# Fitting a minibinder to a head protein

How do you cover a greasy patch of protein while satisfying the charges around it? The target here, a head protein, offers a largely helical surface where aromatic and aliphatic side chains lie beside acidic and basic ones. Burying hydrocarbon is generally favorable, but taking water away from a polar group is costly unless it finds a new partner.

Our 65-residue minibinder has three helices. Every structure and binding effect described here is computed, not measured.

Target sequence: MKQDYNPNDLKANKNNYFNIAYKILLYLKYCYENGIEVDPDILSSENIGISEKQFVLTLQMLLEDGYIKGVSLKPTIQGPTIICNIQDTYATSSGLQYLIENSMMHKAYKVSKEVRDWIPLLK

Starting binder: QSLIDAANEFLRKYKDNPILYELGIILFLMFVDVDDEDDDEYYVSEKTFRIFIRTLNTLAERYGQ

Predicted starting complex, target first:
């Protein structure tokens, strides 16, 4: 049974910590593997589809847990925390291990394989 | 609005550019609900689709030939 009615499947908040962490670490893994600097247009609250406040908090949690480094979160006196050096963000070995153990990453591998198989001229 | 159709066009166009080809796949994975195995078409809101297309175009400008 692939799709029975499940309120969590239809109304689940896809903007939870674990889904956002997966997306961030997925991209950082790619950057590490290909020796590519992080692109601020990809690693952004707008591209991920969340508020800046949620993005900052997620980065803070990833930093505190030792899953990413390089980026700095700087509080302002009367304004929001600002993100500095986003292009210097990288996943640590702990972050990569956490990503691989994430069930979302298993599903992402399956989807990426299907995409590559659906483009027969581009394998 | 179908993410897979847009992704397939991008991947087909940039099949000989390994940076863009892999980034196209990564961006697709960032936008789809990989947990929903019943979604063969990956339809999203118009707003989400526009962000996806804009980001693909930015990648093509930055890493394209």
């Amino acid at each position: 049974m692939k799709q029975d009615y499940n309120p969590n499947d239809l109304k689940a908040n896809k903007n939870n910590y674990f889904n956002i962490a997966y997306k961030i670490l997925l991209y950082l893994k790619y950057c590490y593997e290909n020796g590519i600097e992080v692109d601020p247009d990809i690693l952004s609250s707008e591209n991920i589809g969340i508020s800046e406040k949620q993005f900052v908090l997620t980065l803070q949690m990833l930093l505190e847990d030792g899953y990413i480094k390089g980026v700095s979160l700087k509080p302002t006196i009367q304004g929001p925390t600002i993100i500095c050096n986003i292009q210097d963000t990288y996943a640590t070995s702990s972050g990569l291990q956490y990503l691989i153990e994430n069930s979302m990453m298993h599903k992402a591998y399956k989807v990426s394989k299907e995409v590559r198989d659906w483009i027969p001229l581009l394998k | 609005q179908s993410l897979i159709d847009a992704a397939n066009e991008f991947l087909r166009k940039y099949k000989d550019n390994p940076i863009l080809y892999e980034l196209g796949i990564i961006l697709f994975l960032m936008f789809v609900d990989v947990d929903d195995e019943d979604d063969d078409e990956y339809y999203v809101s118009e707003k989400t689709f526009r962000i996806f297309i804009r980001t693909l175009n930015t990648l093509a400008e930055r890493y394209g030939q």

Each round mutates the baseline, meaning the best design so far. Residues belong to the binder unless marked as the target's.

## Round 1: p.Phe28Tyr and p.Thr55Val

Phe28 in helix 2 rests on target Val111 and Val115, while Thr55 in helix 3 hydrogen-bonds to target Asn47. Can this variant out-bind the baseline?

Result: No, it is predicted to fall far short. No reliable bound structure emerges. Adding a hydroxyl among valines or removing one from a hydrogen bond could each be responsible.

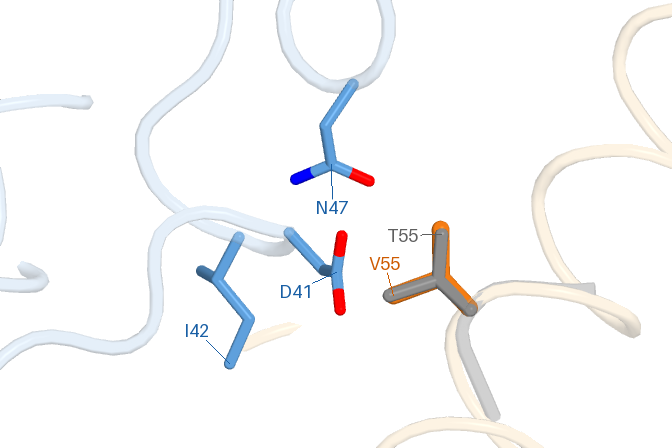
p.Thr55Val overlaid on the earlier pose near target Asp41, Ile42 and Asn47, with the old side chain gray, the new one orange and target residues blue. Each close-up shows one of several predicted models, with close polar atoms joined by dashes; a bond that most other predictions lack is treated as absent in the text.

## Round 2: p.Thr58Lys

Thr58 in helix 3 only grazes target Asp41. What is the mutation's predicted effect on binding?

Result: Positive. Lys58 lies against target Asp41 and forms a salt bridge, probably because its long, positive side chain spans a gap that threonine cannot. It joins the baseline.

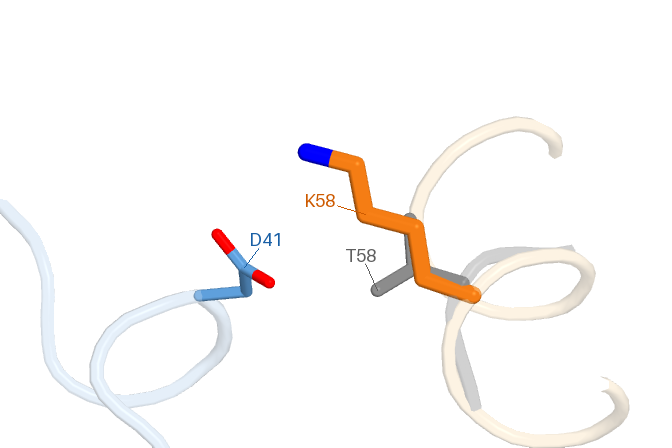
p.Thr58Lys beside target Asp41.

## Round 3: p.Arg12Val

Arg12 in helix 1 brushes target Ile119. Does valine compromise binding?

Result: No, it matches the baseline in the prediction. Val12 makes equally faint contact, suggesting that little depends on this side chain, although Asn8 loses target Leu122. Arg12 stays.

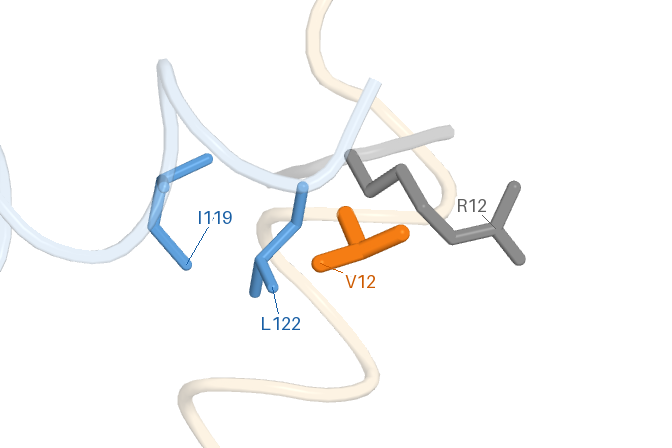
p.Arg12Val near target Ile119 and Leu122.

## Round 4: p.Asp33Tyr and p.Val34Leu

In the loop after helix 2, Asp33 forms a salt bridge with target Lys14, and Val34 nestles among target Tyr22, Met104, Lys107, Ala108 and Val111. Do these mutations do anything to binding?

Result: Yes, they greatly weaken predicted binding. The binder's placement becomes uncertain, perhaps because a charge pair disappears or leucine crowds a snug site.

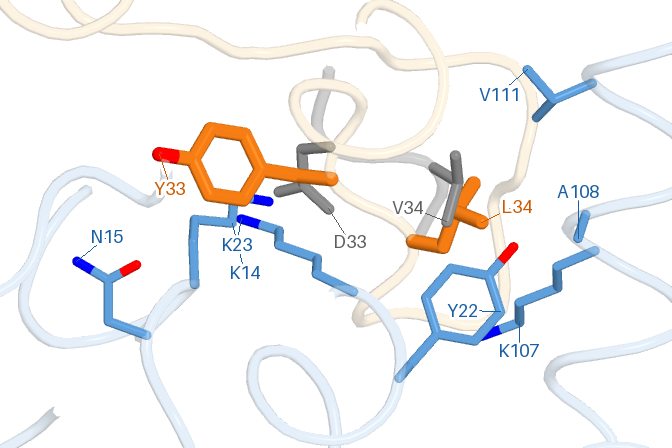
p.Asp33Tyr and p.Val34Leu with target residues including Lys14, Tyr22, Ala108 and Val111.

## Round 5: p.Asn8Lys and p.Asp39Glu

Asn8 in helix 1 touches target Leu122, while the binder's loop residue Asp39 has no steady partner. Can this pair beat the baseline?

Result: Yes, it is predicted to. Lys8 lies against target Trp118, and Arg12 settles on target Ile119. Tyr21 gains a hydrogen bond to the backbone of target Ile119 and contact with target Leu121. Better seating of this edge may explain the gain, though neither mutation is tested alone. Both carry forward.

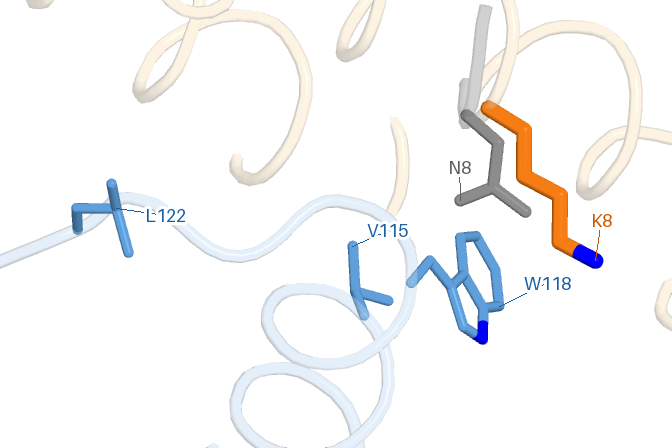
p.Asn8Lys near target Val115, Trp118 and Leu122.

## Round 6: p.Lys8Asp and p.Ile51Leu

Lys8 leans on target Trp118, and Ile51 in helix 3 on target Glu46. Which way does predicted binding move?

Result: Sharply down. Leu51 keeps its partner, but Asp8 has none, Tyr21 loses its new contacts and Ile25 leaves target Val115. Short, charged aspartate may suit the tryptophan surface poorly, though Leu51 could contribute.

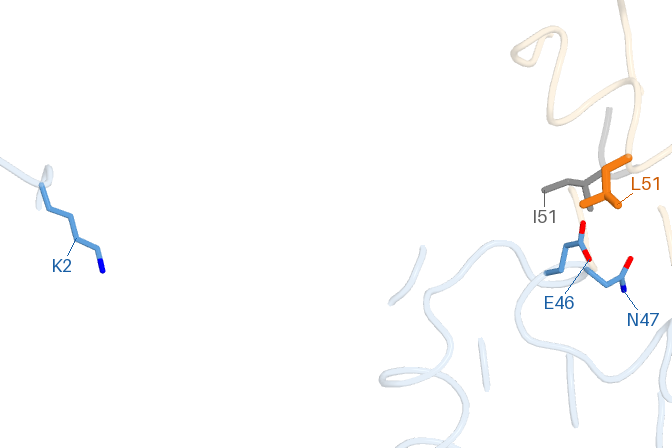
p.Ile51Leu near target Lys2, Glu46 and Asn47.

## Round 7: p.Leu27Phe and p.Leu59Lys

Leu27 in helix 2 scarcely reaches target Asn47, while Leu59 in helix 3 covers target Ile42. Do these mutations compromise binding?

Result: Yes, severely, by prediction. No dependable complex emerges. The bulkier ring may not fit, or lysine may bring charge onto a greasy surface.

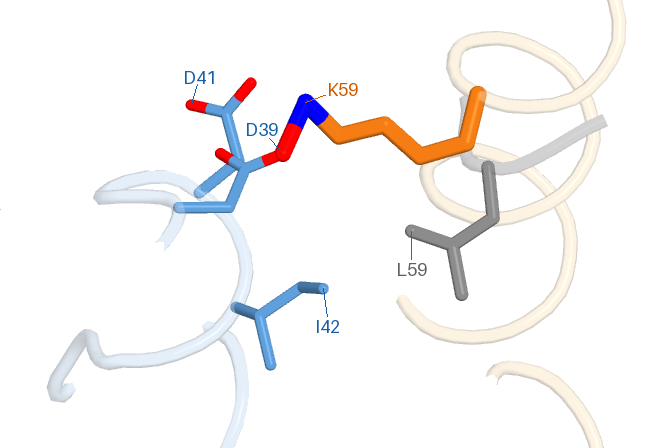
p.Leu59Lys near target Asp39, Asp41 and Ile42.

## Round 8: p.Leu29Met and p.Arg54Leu

Leu29 in helix 2 meets target Leu26, Ala108 and Val111, and Arg54 in helix 3 pairs with target Glu46. Does binding change at all?

Result: Yes, it is predicted to weaken. Met29 trades target Val111 for Ser112, Leu54 loses the salt bridge, and loop residues Val34 and Asp35 shed some packing. Either mutation could account for the decline.

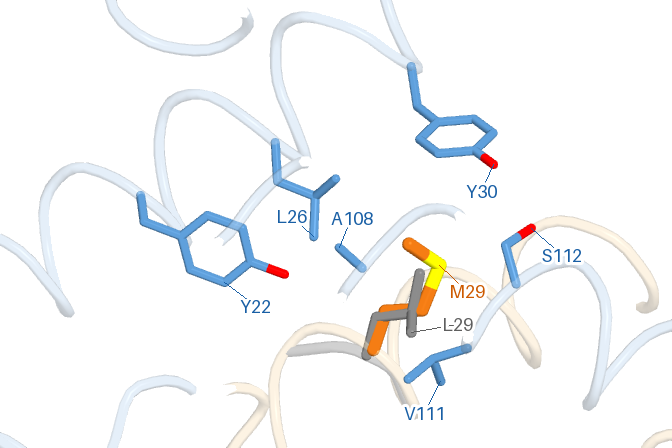
p.Leu29Met with target residues including Leu26, Ala108, Val111 and Ser112.

## Round 9: p.Leu23Gln

Leu23 in helix 2 sits against target Tyr30. Can the glutamine variant out-bind the baseline?

Result: No, its modelled binding falls short. Gln23 still touches the ring and Met30 gains target Tyr27, but Ile19 loses target Ile36. A polar amide probably suits this spot less well than hydrocarbon.

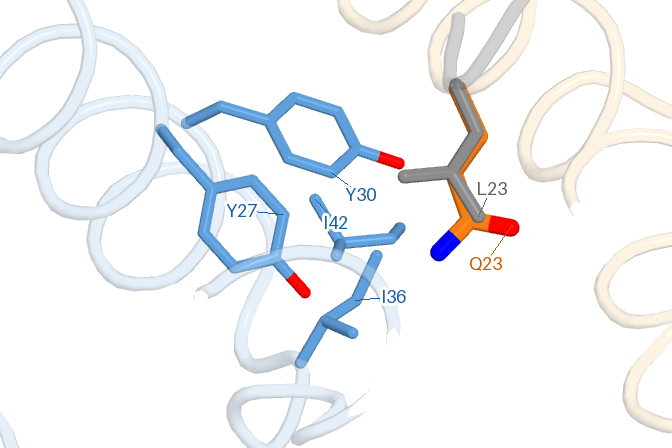
p.Leu23Gln among target Tyr27, Tyr30, Ile36 and Ile42.

## Round 10: p.Leu23Lys

The same leucine, against target Tyr30, now becomes lysine. What is the expected effect on binding?

Result: Strongly negative. No trustworthy bound arrangement is found. Together with glutamine, this suggests a nonpolar site that tolerates charge even less than an amide.

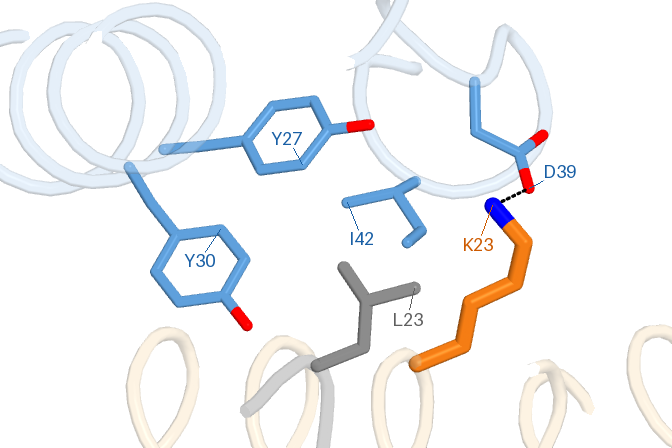
p.Leu23Lys among target Tyr27, Tyr30, Asp39 and Ile42.

## Round 11: p.Lys8Leu and p.Leu59Asn

Lys8 contacts target Trp118, and Leu59 contacts target Ile42. Does replacing them compromise binding?

Result: Yes, predicted binding suffers. Leu8 spreads over target Val115, Trp118 and Ile119, and Asn59 hydrogen-bonds to target Asp39. However, the binder shifts and Tyr21 loses its hydrogen bond. The new contacts may not repay that loss and the missing leucine at 59.

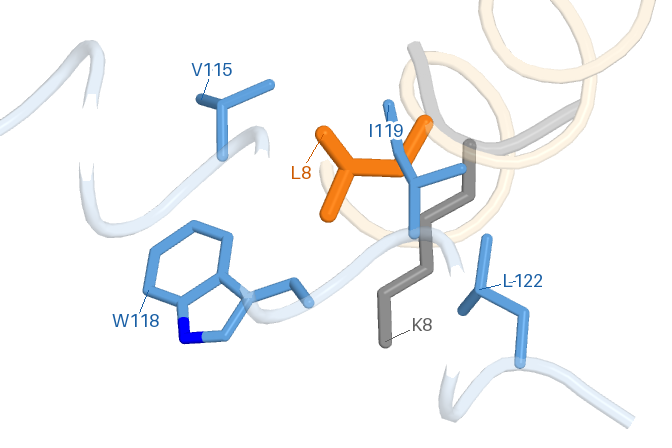
p.Lys8Leu near target Val115, Trp118, Ile119 and Leu122.

## Round 12: p.Phe31Met and p.Thr55Asn

Phe31 in helix 2 presses on target Asn47, to which Thr55 hydrogen-bonds. Do these mutations do anything to binding?

Result: Yes, they strengthen it in the model. Both residues keep target Asn47, while Asn55 also touches target Ile42 and hydrogen-bonds to the backbone of target Asp41. Leu23 and Tyr63 replace Ile19 on target Ile36, and Arg62 loses its bridge to target Asp41. Asparagine's ability to donate and accept hydrogen bonds plausibly helps, but flexible methionine may too. Both enter the baseline.

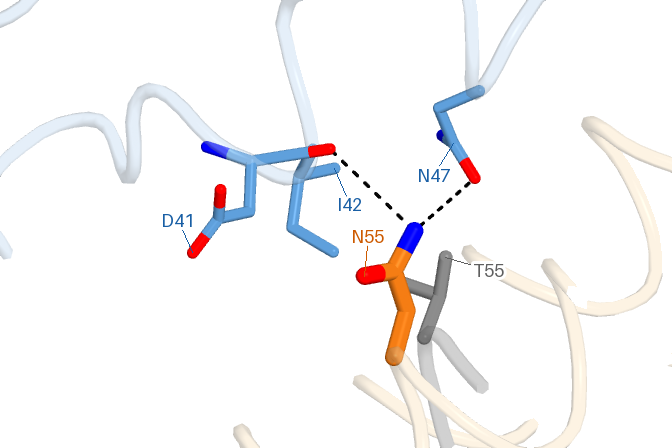
p.Thr55Asn beside target Asp41, Ile42 and Asn47.

## Round 13: p.Arg62Tyr

Arg62 in helix 3 forms a salt bridge with target Asp39. Can tyrosine do better?

Result: No, computed binding is weaker. Tyr62 finds no lasting contact and Asn55 slips off target Ile42. The missing charge pair is the likely cause.

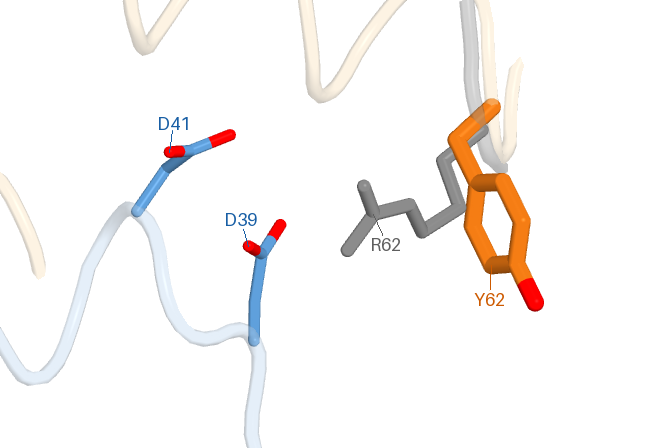
p.Arg62Tyr near target Asp39 and Asp41.

## Round 14: p.Val34Tyr and p.Ile51Lys

Val34 sits among target Tyr22, Lys107, Ala108 and Val111, while Ile51 touches target Glu46. What is the predicted effect on binding?

Result: Negative, by a wide margin. Tyr34 exchanges target Tyr22 and Ala108 for Met104, and Asp35 loses its packing. Lys51 touches target Glu46 and Asn47 without forming a salt bridge. An oversized ring may unseat the loop, though lysine could share the blame.

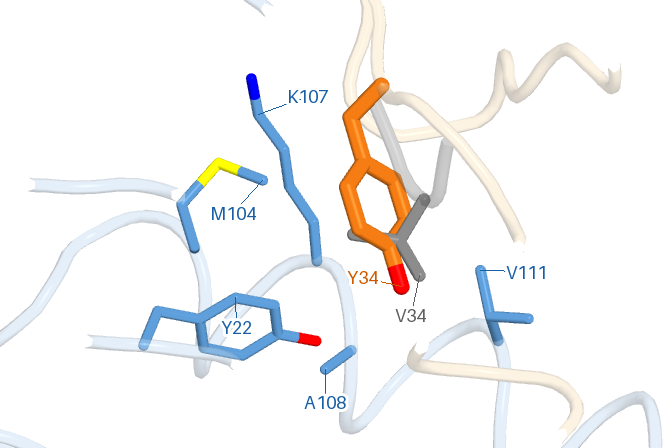
p.Val34Tyr among target Tyr22, Met104, Lys107, Ala108 and Val111.

## Round 15: p.Met30Trp and p.Tyr42Leu

Met30 in helix 2 contacts target Tyr27 and Ile42, and its backbone hydrogen-bonds to target Lys23. Loop residue Tyr42 skims target Val111 and Glu114. Does this pair compromise binding?

Result: Yes, the predicted loss is large. Trp30 extends to target Asn47 and Ile48, and Leu42 rests on target Val111. But the binder moves, pulling Ile4 off target Trp118 and Ile26 off target Tyr27. Tryptophan may act as a wedge, although it is not tested alone.

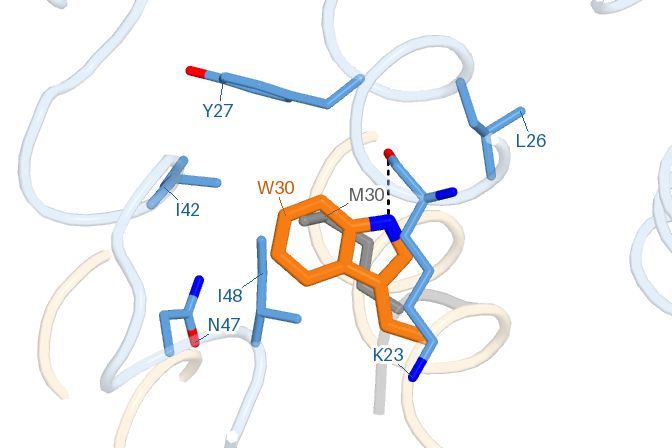
p.Met30Trp among target Lys23, Leu26, Tyr27, Ile42, Asn47 and Ile48.

## Round 16: p.Leu29Asn and p.Ile51Leu

Leu29 lies against target Leu26 and Val111, and Ile51 against target Glu46. Does binding respond?

Result: Yes, it is predicted to be far weaker, with no well-defined complex. Burying an amide among greasy residues could be costly, but Leu51 also features in round 6's steep drop.

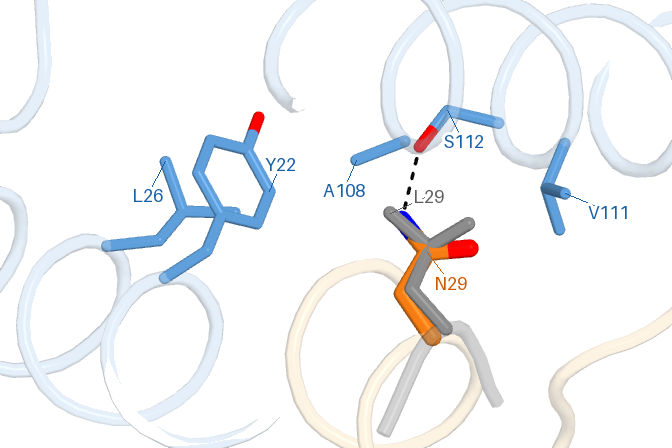
p.Leu29Asn among target Tyr22, Leu26, Ala108, Val111 and Ser112.

## Round 17: p.Leu59Val

Leu59 covers target Ile42. Can the valine variant out-bind the baseline?

Result: No, the prediction is roughly a tie. Val59 only grazes target Asp39 and Ile42, and Asn55 loses its hydrogen bond to the target backbone. The contacts do not readily explain why this costs so little. Leu59 stays.

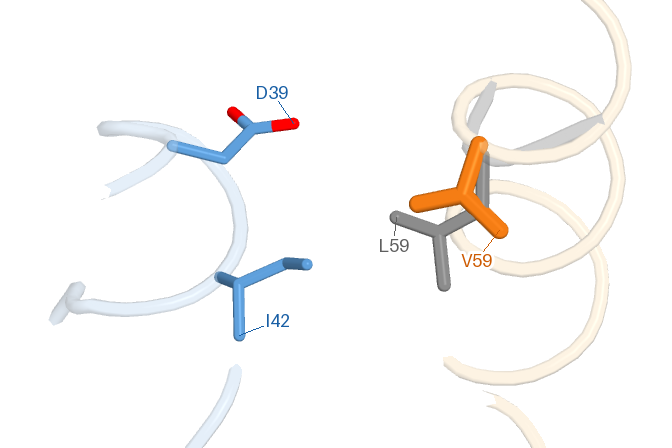
p.Leu59Val near target Asp39 and Ile42.

## What this target wants

The best design combines p.Asn8Lys, p.Phe31Met, p.Asp39Glu, p.Thr55Asn and p.Thr58Lys. It has a confidently modelled interface and is predicted to bind far better than the start.

Final binder: QSLIDAAKEFLRKYKDNPILYELGIILFLMMVDVDDEDEDEYYVSEKTFRIFIRNLNKLAERYGQ

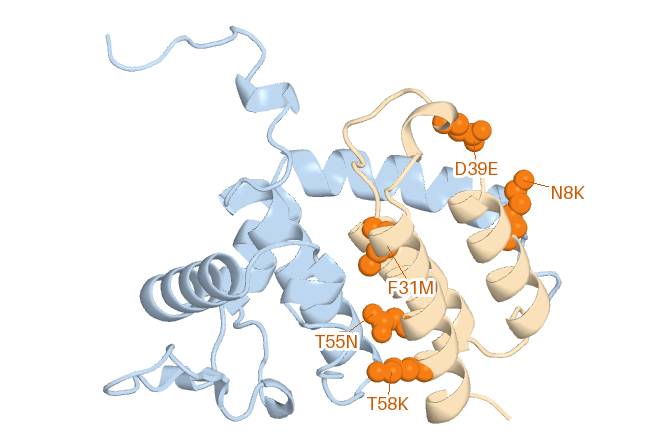
The final complex, with the target pale blue, the binder pale orange and side chains that differ from the start as orange spheres.

The predictions favor a nonpolar face on helix 2, where Leu23, Ile25, Ile26, Phe28, Leu29 and Met30 cover the target's tyrosines and aliphatic residues. Position 23 gives the clearest evidence against polar replacements. Extra bulk at 30 or at loop residue Val34 looks unfavorable, as does replacing Ile51, though these lessons come from paired mutations.

Along helix 3, they favor long, positive side chains facing the target's acids: Lys58 at target Asp41, Arg62 at target Asp39 and, less certainly, Arg54 at target Glu46. Hydrogen-bonding Asn55 is favored together with Met31, and position 59 accepts leucine or valine. On helix 1, Lys8 against target Trp118 is favored in combination with the binder's Glu39.

Above all, the predictions favor keeping the binder seated. They argue against charge in the greasy center, and against gaining local contacts at the price of shifting the whole interface.